Nanobody mutations at a strand-and-loop site on an SRPBCC family protein

A surface of β-strands and loops sets a binder a mixed chemical problem: it must cover nonpolar side chains without leaving nearby charges and backbone groups buried and unpaired. At this site on an SRPBCC family protein from Actinomycetes, alanine, leucine and valine lie among arginine, histidine, serine and glycine. Structures and outcomes alike come from computation here, not from binding measurements.

Target sequence: MSADSAVTGAGVELSLLVDLPPERLWELVTDVPGYGRWSPECEHTAWLGGATGRVGDRFAGRNRFGGGFVTSVVSVVTELSRPEVFAWVVLDGSGEVDRPGSVWRYELAPGAGAGQTSLRHSFVHGPGETGLRVLARQDPAALDRRLAELRHNMAASLAAMLDGERYREVPR

Starting nanobody (VHH): EVQLVESGGGLVQPGRSLTLSCAASGFTVSDNVMGWYRQAPGKQRELVAAIFFGGTDYADSVKGRFTISRDNAKNSIYLQMNSLRPEDTALYYCAATVFYPKGDYWGQGTQVTVSS

Co-folded model of the target and the binder:
């Protein structure tokens, strides 16, 4: 049993019921530059080279961690099915889209009520090399600690994105 | 003030190599996402290669032939272009996605022409 092998496929999922129609919520979740405004961890996001968010387009992100450690990453859009799915991968050092550091996804479906949307937001650690994979080799508890931190940061990001909107987290 | 200054373009025969250089000022290249883009006449600008913290990303059409690299001491990036083909003919731009001061910055471009 290896802590390293447990990292691939580990993830976080949040589900919300949001009082916005799917098309309105789609505009928020696909606003990539907004990610850097809403996240407590991601300081800045921007499309590379004037990209507009089509499948295969890249965007940059800058992340700040404890101790003032800052990284830049490149992400590649992998799914775009308006207004239901927006997904991307975060590249590791190899740049191989099929073996990413992580997979991120927004999934939207109509909610039970008129003008409501069921939103699912997820992170799944990929097979690529990441800082978390390095830490997990040294400390078996690092994975669970990082996933808890990430869930907190994802929830805070959604709260900022939906500021002024009515919503609730749906734990099941 | 952010500036990007490209150099190294020219006319070369197919199968030959060129190295493009981009000197950056006003920000630190290692802290940001840097890249090379190209635009052939009548076509949209496309990503050729990007370099970021701990990694690189290449367009499929150049993988195995082109290499992006960074020299932090000179605050510069490079594009080593090997096995050049006529379809590599384009205006090549250095570009930066800079987080502080926030913005997308572009050089003026350097022409690469691959022809017999």
């Amino acid at each position: 049993m290896s802590a390293d092998s447990a990292v691939t496929g580990a993830g976080v999922e949040l589900s919300l019921l949001v009082d916005l129609p799917p098309e309105r919520l789609w505009e928020l979740v696909t606003d990539v530059p907004g990610y850097g405004r809403w996240s407590p961890e991601c300081e800045h996001t921007a499309w590379l080279g004037g990209a507009t968010g089509r499948v295969g387009d890249r965007f940059a992100g800058r992340n700040r961690f404890g101790g003032g450690f800052v990284t830049s990453v490149v992400s590649v859009v992998t799914e775009l099915s308006r207004p239901e799915v927006f997904a991307w991968v975060v590249l590791d050092g190899s740049g191989e889209v099929d073996r990413p550091g992580s997979v991120w996804r927004y999934e939207l479906a109509p909610g039970a009520g008129a003008g409501q949307t069921s939103l699912r937001h997820s992170f799944v650690h990929g097979p690529g090399e990441t800082g978390l994979r390095v830490l997990a080799r040294q400390d078996p508890a690092a994975l669970d600690r990082r996933l808890a931190e990430l869930r907190h940061n994802m929830a805070a990001s959604l709260a900022a994105m939906l500021d002024g909107e009515r919503y609730r987290e749906v734990p099941r | 003030e952010v500036q990007l200054v490209e150099s190294g373009g020219g006319l070369v025969q197919p199968g030959r190599s060129l190295t493009l250089s981009c000197a950056a000022s006003g920000f630190t290249v290692s802290d940001n996402v840097m890249g090379w883009y190209r635009q052939a006449p009548g076509k949209q600008r496309e990503l050729v290669a990007a370099i970021f913290f701990g990694g690189t990303d290449y367009a499929d059409s150049v993988k195995g032939r082109f290499t992006i690299s960074r020299d932090n001491a000179k605050n510069s990036i490079y594009l080593q272009m090997n096995s050049l083909r006529p379809e590599d003919t384009a205006l090549y731009y250095c570009a930066a996605t800079v987080f502080y001061p926030k913005g997308d910055y572009w050089g003026q471009g350097t022409q690469v022409t691959v022809s017999s």

Numbering is sequential along each chain and follows no antibody scheme. In the starting model, binder V33 and T97 cover target L48 and A60, while binder F99 lies against target H44, A60, G61, R62 and S72. In CDR2, F52 and F53 follow the target segment from F69 to V74, T56 forms a backbone hydrogen bond with target G93, and D57 makes a salt bridge with target R58. Each variant is built on and compared with the baseline, the best design so far. All mutations are in the binder.

1. Y100->S, in CDR3, is predicted to be helpful, and this variant becomes the baseline. Neither tyrosine nor serine holds a lasting contact with the target, so the contacts do not explain the gain. An indirect effect on loop shape is possible.

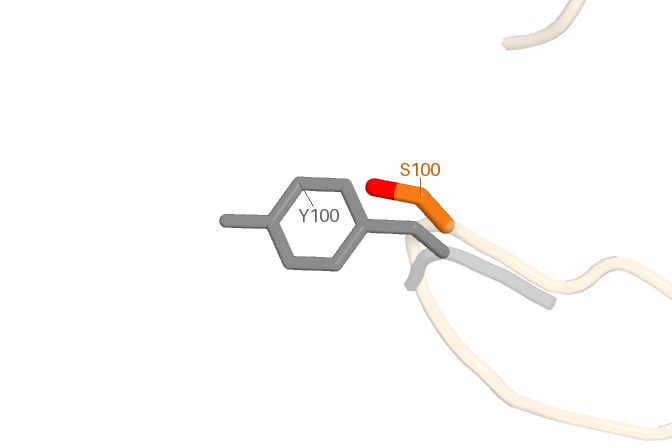
Y100->S, with the old side chain gray and the new one orange; target residues, blue in close-ups, are too distant to appear. Here and below, any dashes link polar atoms that lie close in one sampled model; a bond that most other predictions lack is treated as absent in the text.

2. V33->I, F53->I and K102->E, one in each CDR, are together predicted to be very harmful and are discarded. I33 keeps target L48 and A60 but loses V74. I53 gives up target F69 and the backbone pairing with S72, and binder T56 loses its bond to target G93. New hydrogen bonds, including one from E102 to target H44, apparently do not compensate, though no single mutation can be blamed.

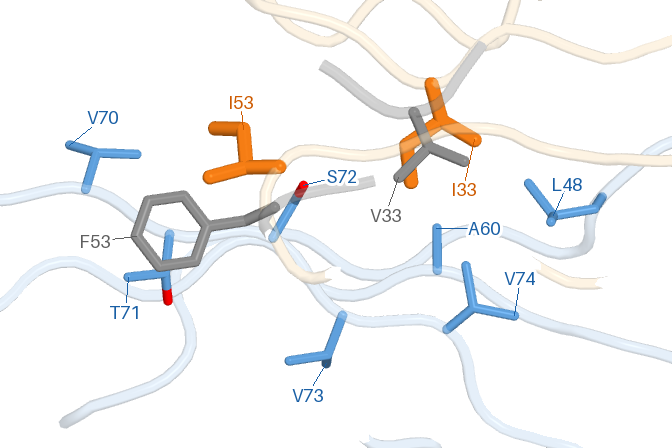
V33->I and F53->I beside target L48, A60 and V70 to V74.

3. The combination of F53->Q, G54->Y and K102->L is predicted to be harmful, so the baseline stands. Q53 hydrogen-bonds to the backbone of target V70 and S72 but no longer covers F69. Y54 only grazes the target, while L102 rests on target H44 as lysine did. Exchanging aromatic packing for polar bonds that compete with water may contribute to the decline.

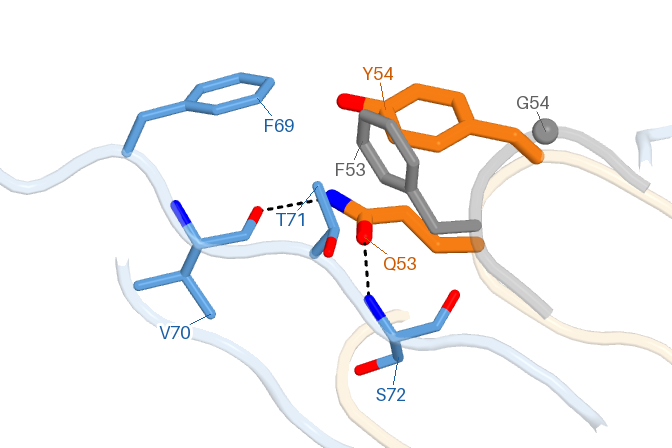
F53->Q and G54->Y with target F69, V70, T71 and S72.

4. T97->L, in CDR3, is predicted to be strongly harmful and is not kept. Threonine lies against target A60 in the baseline, whereas leucine meets target L48. Binder T56 loses its bond to target G93, and binder F99 leaves target G61. In this setting, the longer side chain may shift how the nanobody sits.

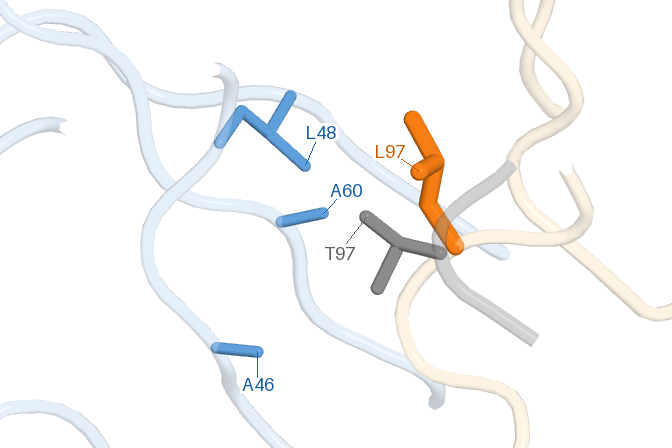
T97->L among target A46, L48 and A60.

5. Made together, D31->N, V33->Q and F53->V are predicted to be very harmful and are dropped. The variant has no reliably modelled binding position, so its contacts are unknown. Baseline V33 sits on target L48, A60 and V74, a nonpolar patch that would plausibly disfavor a glutamine amide, but that mutation is not tested alone.

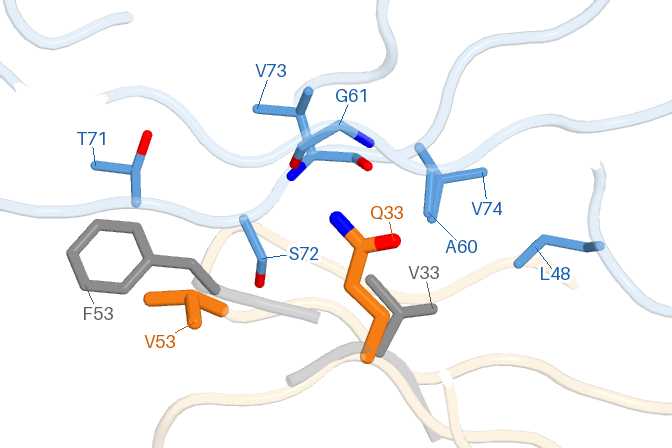
F53->V and V33->Q, overlaid on the baseline pose, near target L48, A60, S72 and V74.

6. G103->K, in CDR3, is predicted to be highly harmful, and glycine stays. Neither residue steadily touches the target. Elsewhere, CDR2 gains backbone bonds to target G93 and G95, while binder T97 loses target A60. These shifts do not clearly account for so large a penalty; a long, charged side chain may disturb the loop.

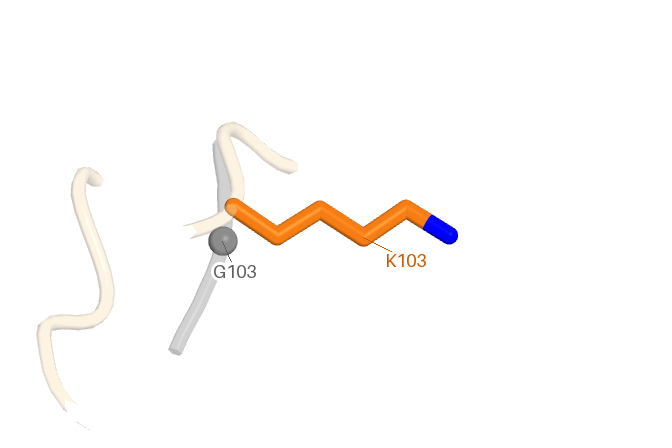
G103->K, with no target residue near enough to draw.

7. A variant carrying F53->G, T97->L and the reversion S100->Y is set aside, as the trio is predicted to be very harmful. No dependable complex emerges. The mutations remove the ring that covers target F69, enlarge the residue facing target A60 and undo the gain of variant 1, but their shares cannot be separated.

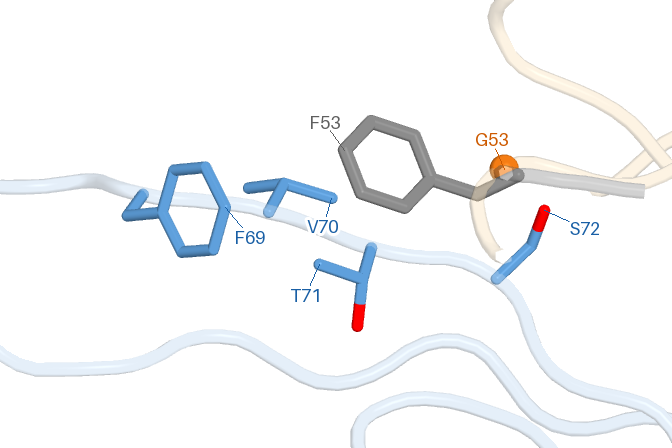
F53->G alongside target F69 to S72.

8. G54->P, T56->V and F99->I are jointly predicted to be strongly harmful, leaving the baseline unchanged. V56 lacks threonine's backbone bond to target G93, and I99 retains target H44 and R62 but not G61. Binder F53 also loses packing and hydrogen bonding at target S72. Proline may constrain the CDR2 turn, and branched isoleucine may fit over a glycine less well than a flat ring does.

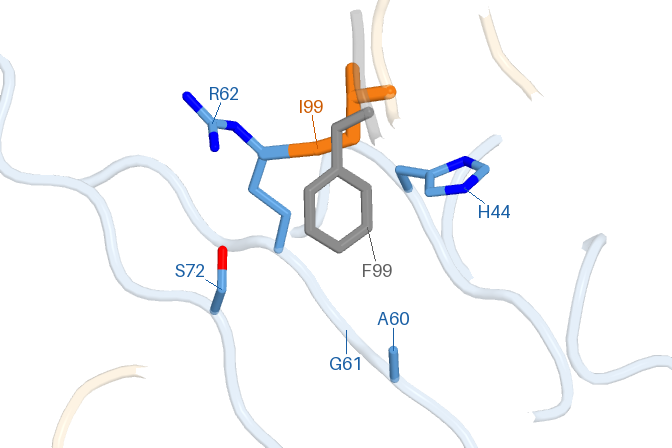
F99->I with target H44, A60, G61, R62 and S72.

9. On its own, F53->G is predicted to be harmful and is not adopted. The backbone hydrogen bonds to target S72 survive, but the packing against target F69, T71 and S72 disappears. This suggests that the ring contributes in this baseline, although glycine's flexibility could also carry a cost.

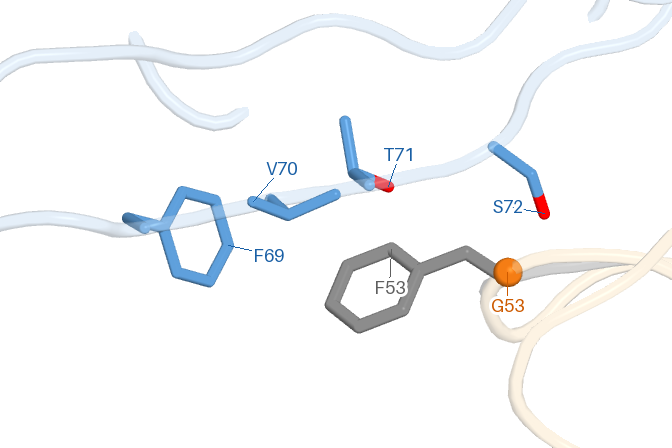
F53->G facing target F69, V70, T71 and S72.

10. F52->W, F53->S and D104->E are predicted to be helpful as a set, and all enter the baseline. W52 keeps target V74 and L91 and exchanges V73 for S72, which S53 only brushes. Whereas D104 hardly reaches target W47, the longer E104 hydrogen-bonds to the backbone of target G49, as binder Y37 now does too. The larger ring and new bonds may offset the loss of F53, but no mutation earns individual credit.

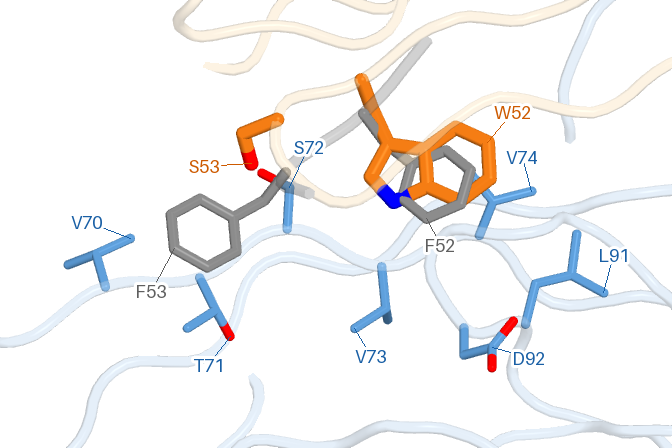
F52->W and F53->S against target V70 to V74, L91 and D92.

11. Applied to the new baseline, T97->L is predicted to be harmful, and threonine remains. Leucine adds target A46 to the existing contact with L48, but binder V33 loses target V74. As in variant 4, extra bulk here seems to cost contacts elsewhere.

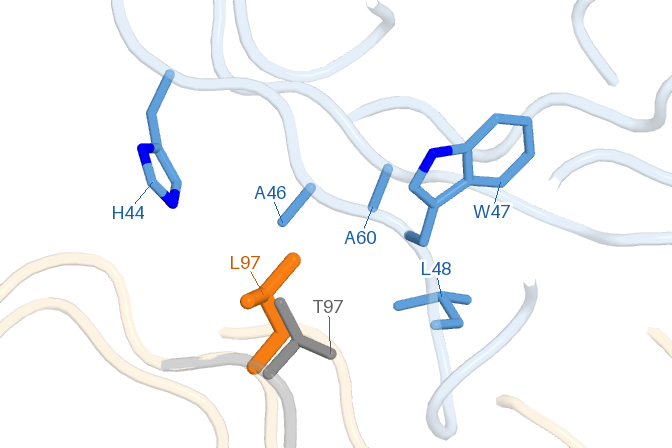
T97->L near target H44, A46, W47, L48 and A60.

12. D31->S, V33->M and E104->W are predicted to be very harmful in combination and are not retained. The nanobody cannot be placed with confidence. Methionine may be too long for valine's place on target L48, A60 and V74, and tryptophan lacks the carboxylate suited to bonding with target G49, but both explanations rest on baseline contacts alone.

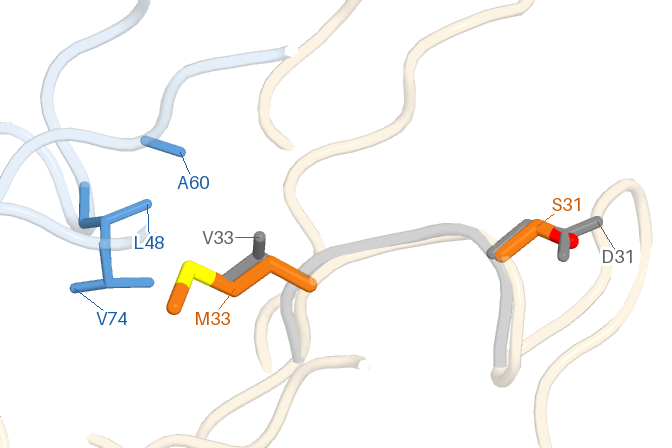
V33->M and D31->S, superimposed on the baseline pose, with target L48, A60 and V74.

13. The CDR2 mutations G54->Q, G55->I and D57->K are predicted to be highly harmful, and the baseline holds. The binding geometry becomes uncertain. Baseline D57 pairs with target R58 and touches L91, so lysine would be expected to replace attraction with repulsion. Losing both glycines may also strain the turn beside target G93.

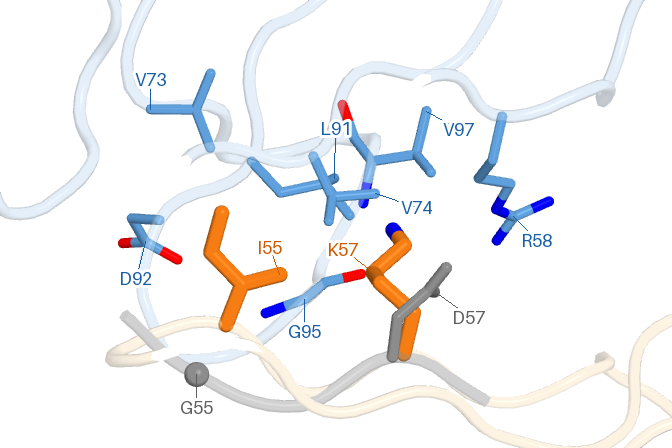
D57->K and G55->I, placed on the baseline pose, near target R58, V74, L91 and D92.

14. With D31->W, G54->N and Y58->Q, the change is predicted to be very harmful, and none is carried forward. D31 has a backbone hydrogen bond with target R62, whereas W31 makes no persistent contact. N54 remains marginal, and Q58 loses tyrosine's faint contact with target R58. Binder W52 and S53 gain contacts with target V73 and S72, respectively, so the interface explains the result only in part.

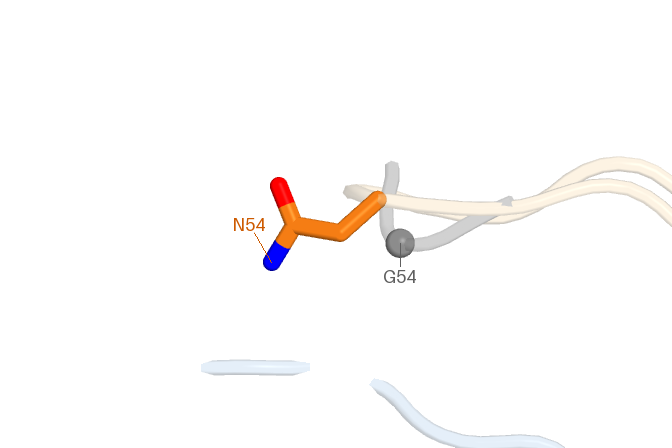
G54->N, with no target residue within drawing range.

15. T97->L, P101->K and G103->A, all in CDR3, are together predicted to be helpful and form the new baseline. L97 adds target A46 to L48, as in variant 11, but now binder V33 keeps target V74 and binder F99 gains target S72. Positions 101 and 103 have no stable target contact before or after. Because leucine alone is unfavorable on the same baseline, one or both accompanying mutations appear to make the difference, perhaps by reshaping the loop.

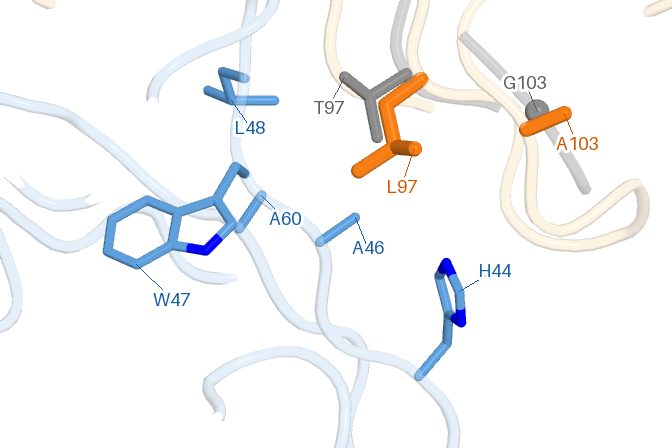
T97->L and G103->A with target H44, A46, W47, L48 and A60.

16. Combining D57->E, F99->E and K102->Y is predicted to be strongly harmful, so the baseline is kept. The model yields no trustworthy arrangement of the complex. Glutamate at 99 replaces a ring spread over target H44, G61, R62 and S72 with a charge that may be costly to bury. E57 preserves the charge facing target R58 but alters its reach, and the effect of Y102 on packing with target H44 is unknown.

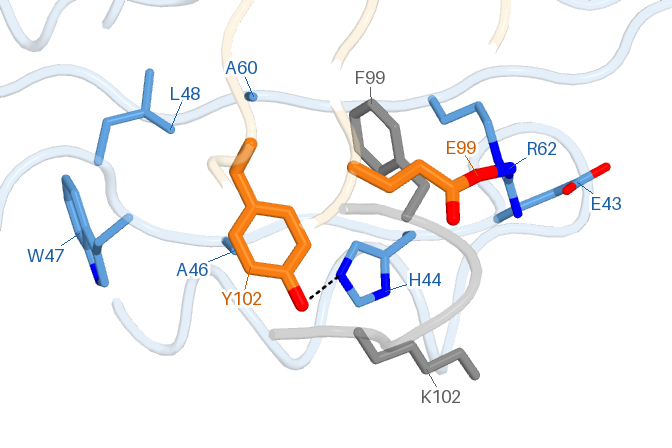
F99->E and K102->Y near target E43, H44, A60 and R62.

The best design is variant 15, which is predicted to be far better than the start. It carries F52->W, F53->S, T97->L, Y100->S, P101->K, G103->A and D104->E, and its interface is modelled with confidence.

Final sequence: EVQLVESGGGLVQPGRSLTLSCAASGFTVSDNVMGWYRQAPGKQRELVAAIWSGGTDYADSVKGRFTISRDNAKNSIYLQMNSLRPEDTALYYCAALVFSKKAEYWGQGTQVTVSS

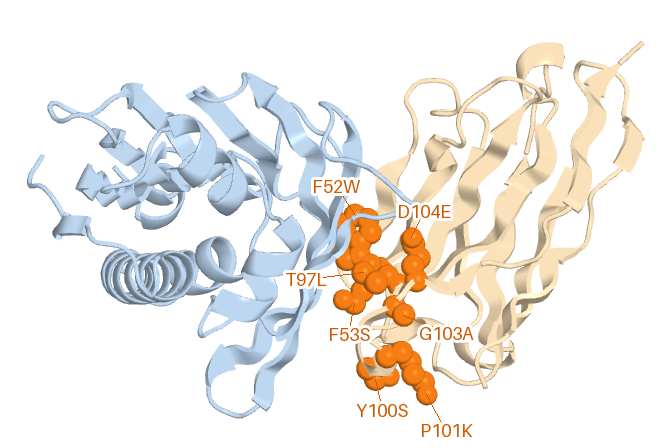
The whole final complex, with the target pale blue, the binder pale orange and side chains that differ from the start as orange spheres.

For this target, the predictions favor a nonpolar center: compact valine at binder position 33 over target L48 and V74, an aromatic ring at 52 over target V74 and L91, and phenylalanine at 99 across target H44, G61, R62 and S72. Leucine at 97 suits target A46 and L48, but is favored only alongside K101 and A103. Around this center, the preferred design pairs binder D57 with target R58, framework K63 with target E96, the binder T56 backbone with target G93, and binder E104 with target G49. Framework Y37 and W106 also rest on target G49, and away from the interface serine is preferred to tyrosine at binder position 100.

Among single mutations, the predictions disfavor lysine at 103, glycine at 53 and unaccompanied leucine at 97. They also argue against replacing binder V33, G54, D57 or F99, although that evidence comes only from combined mutations. Added hydrogen bonds are not enough in themselves: the predictions favor designs that also preserve the central packing and the CDR2 contacts with target R58 and G93.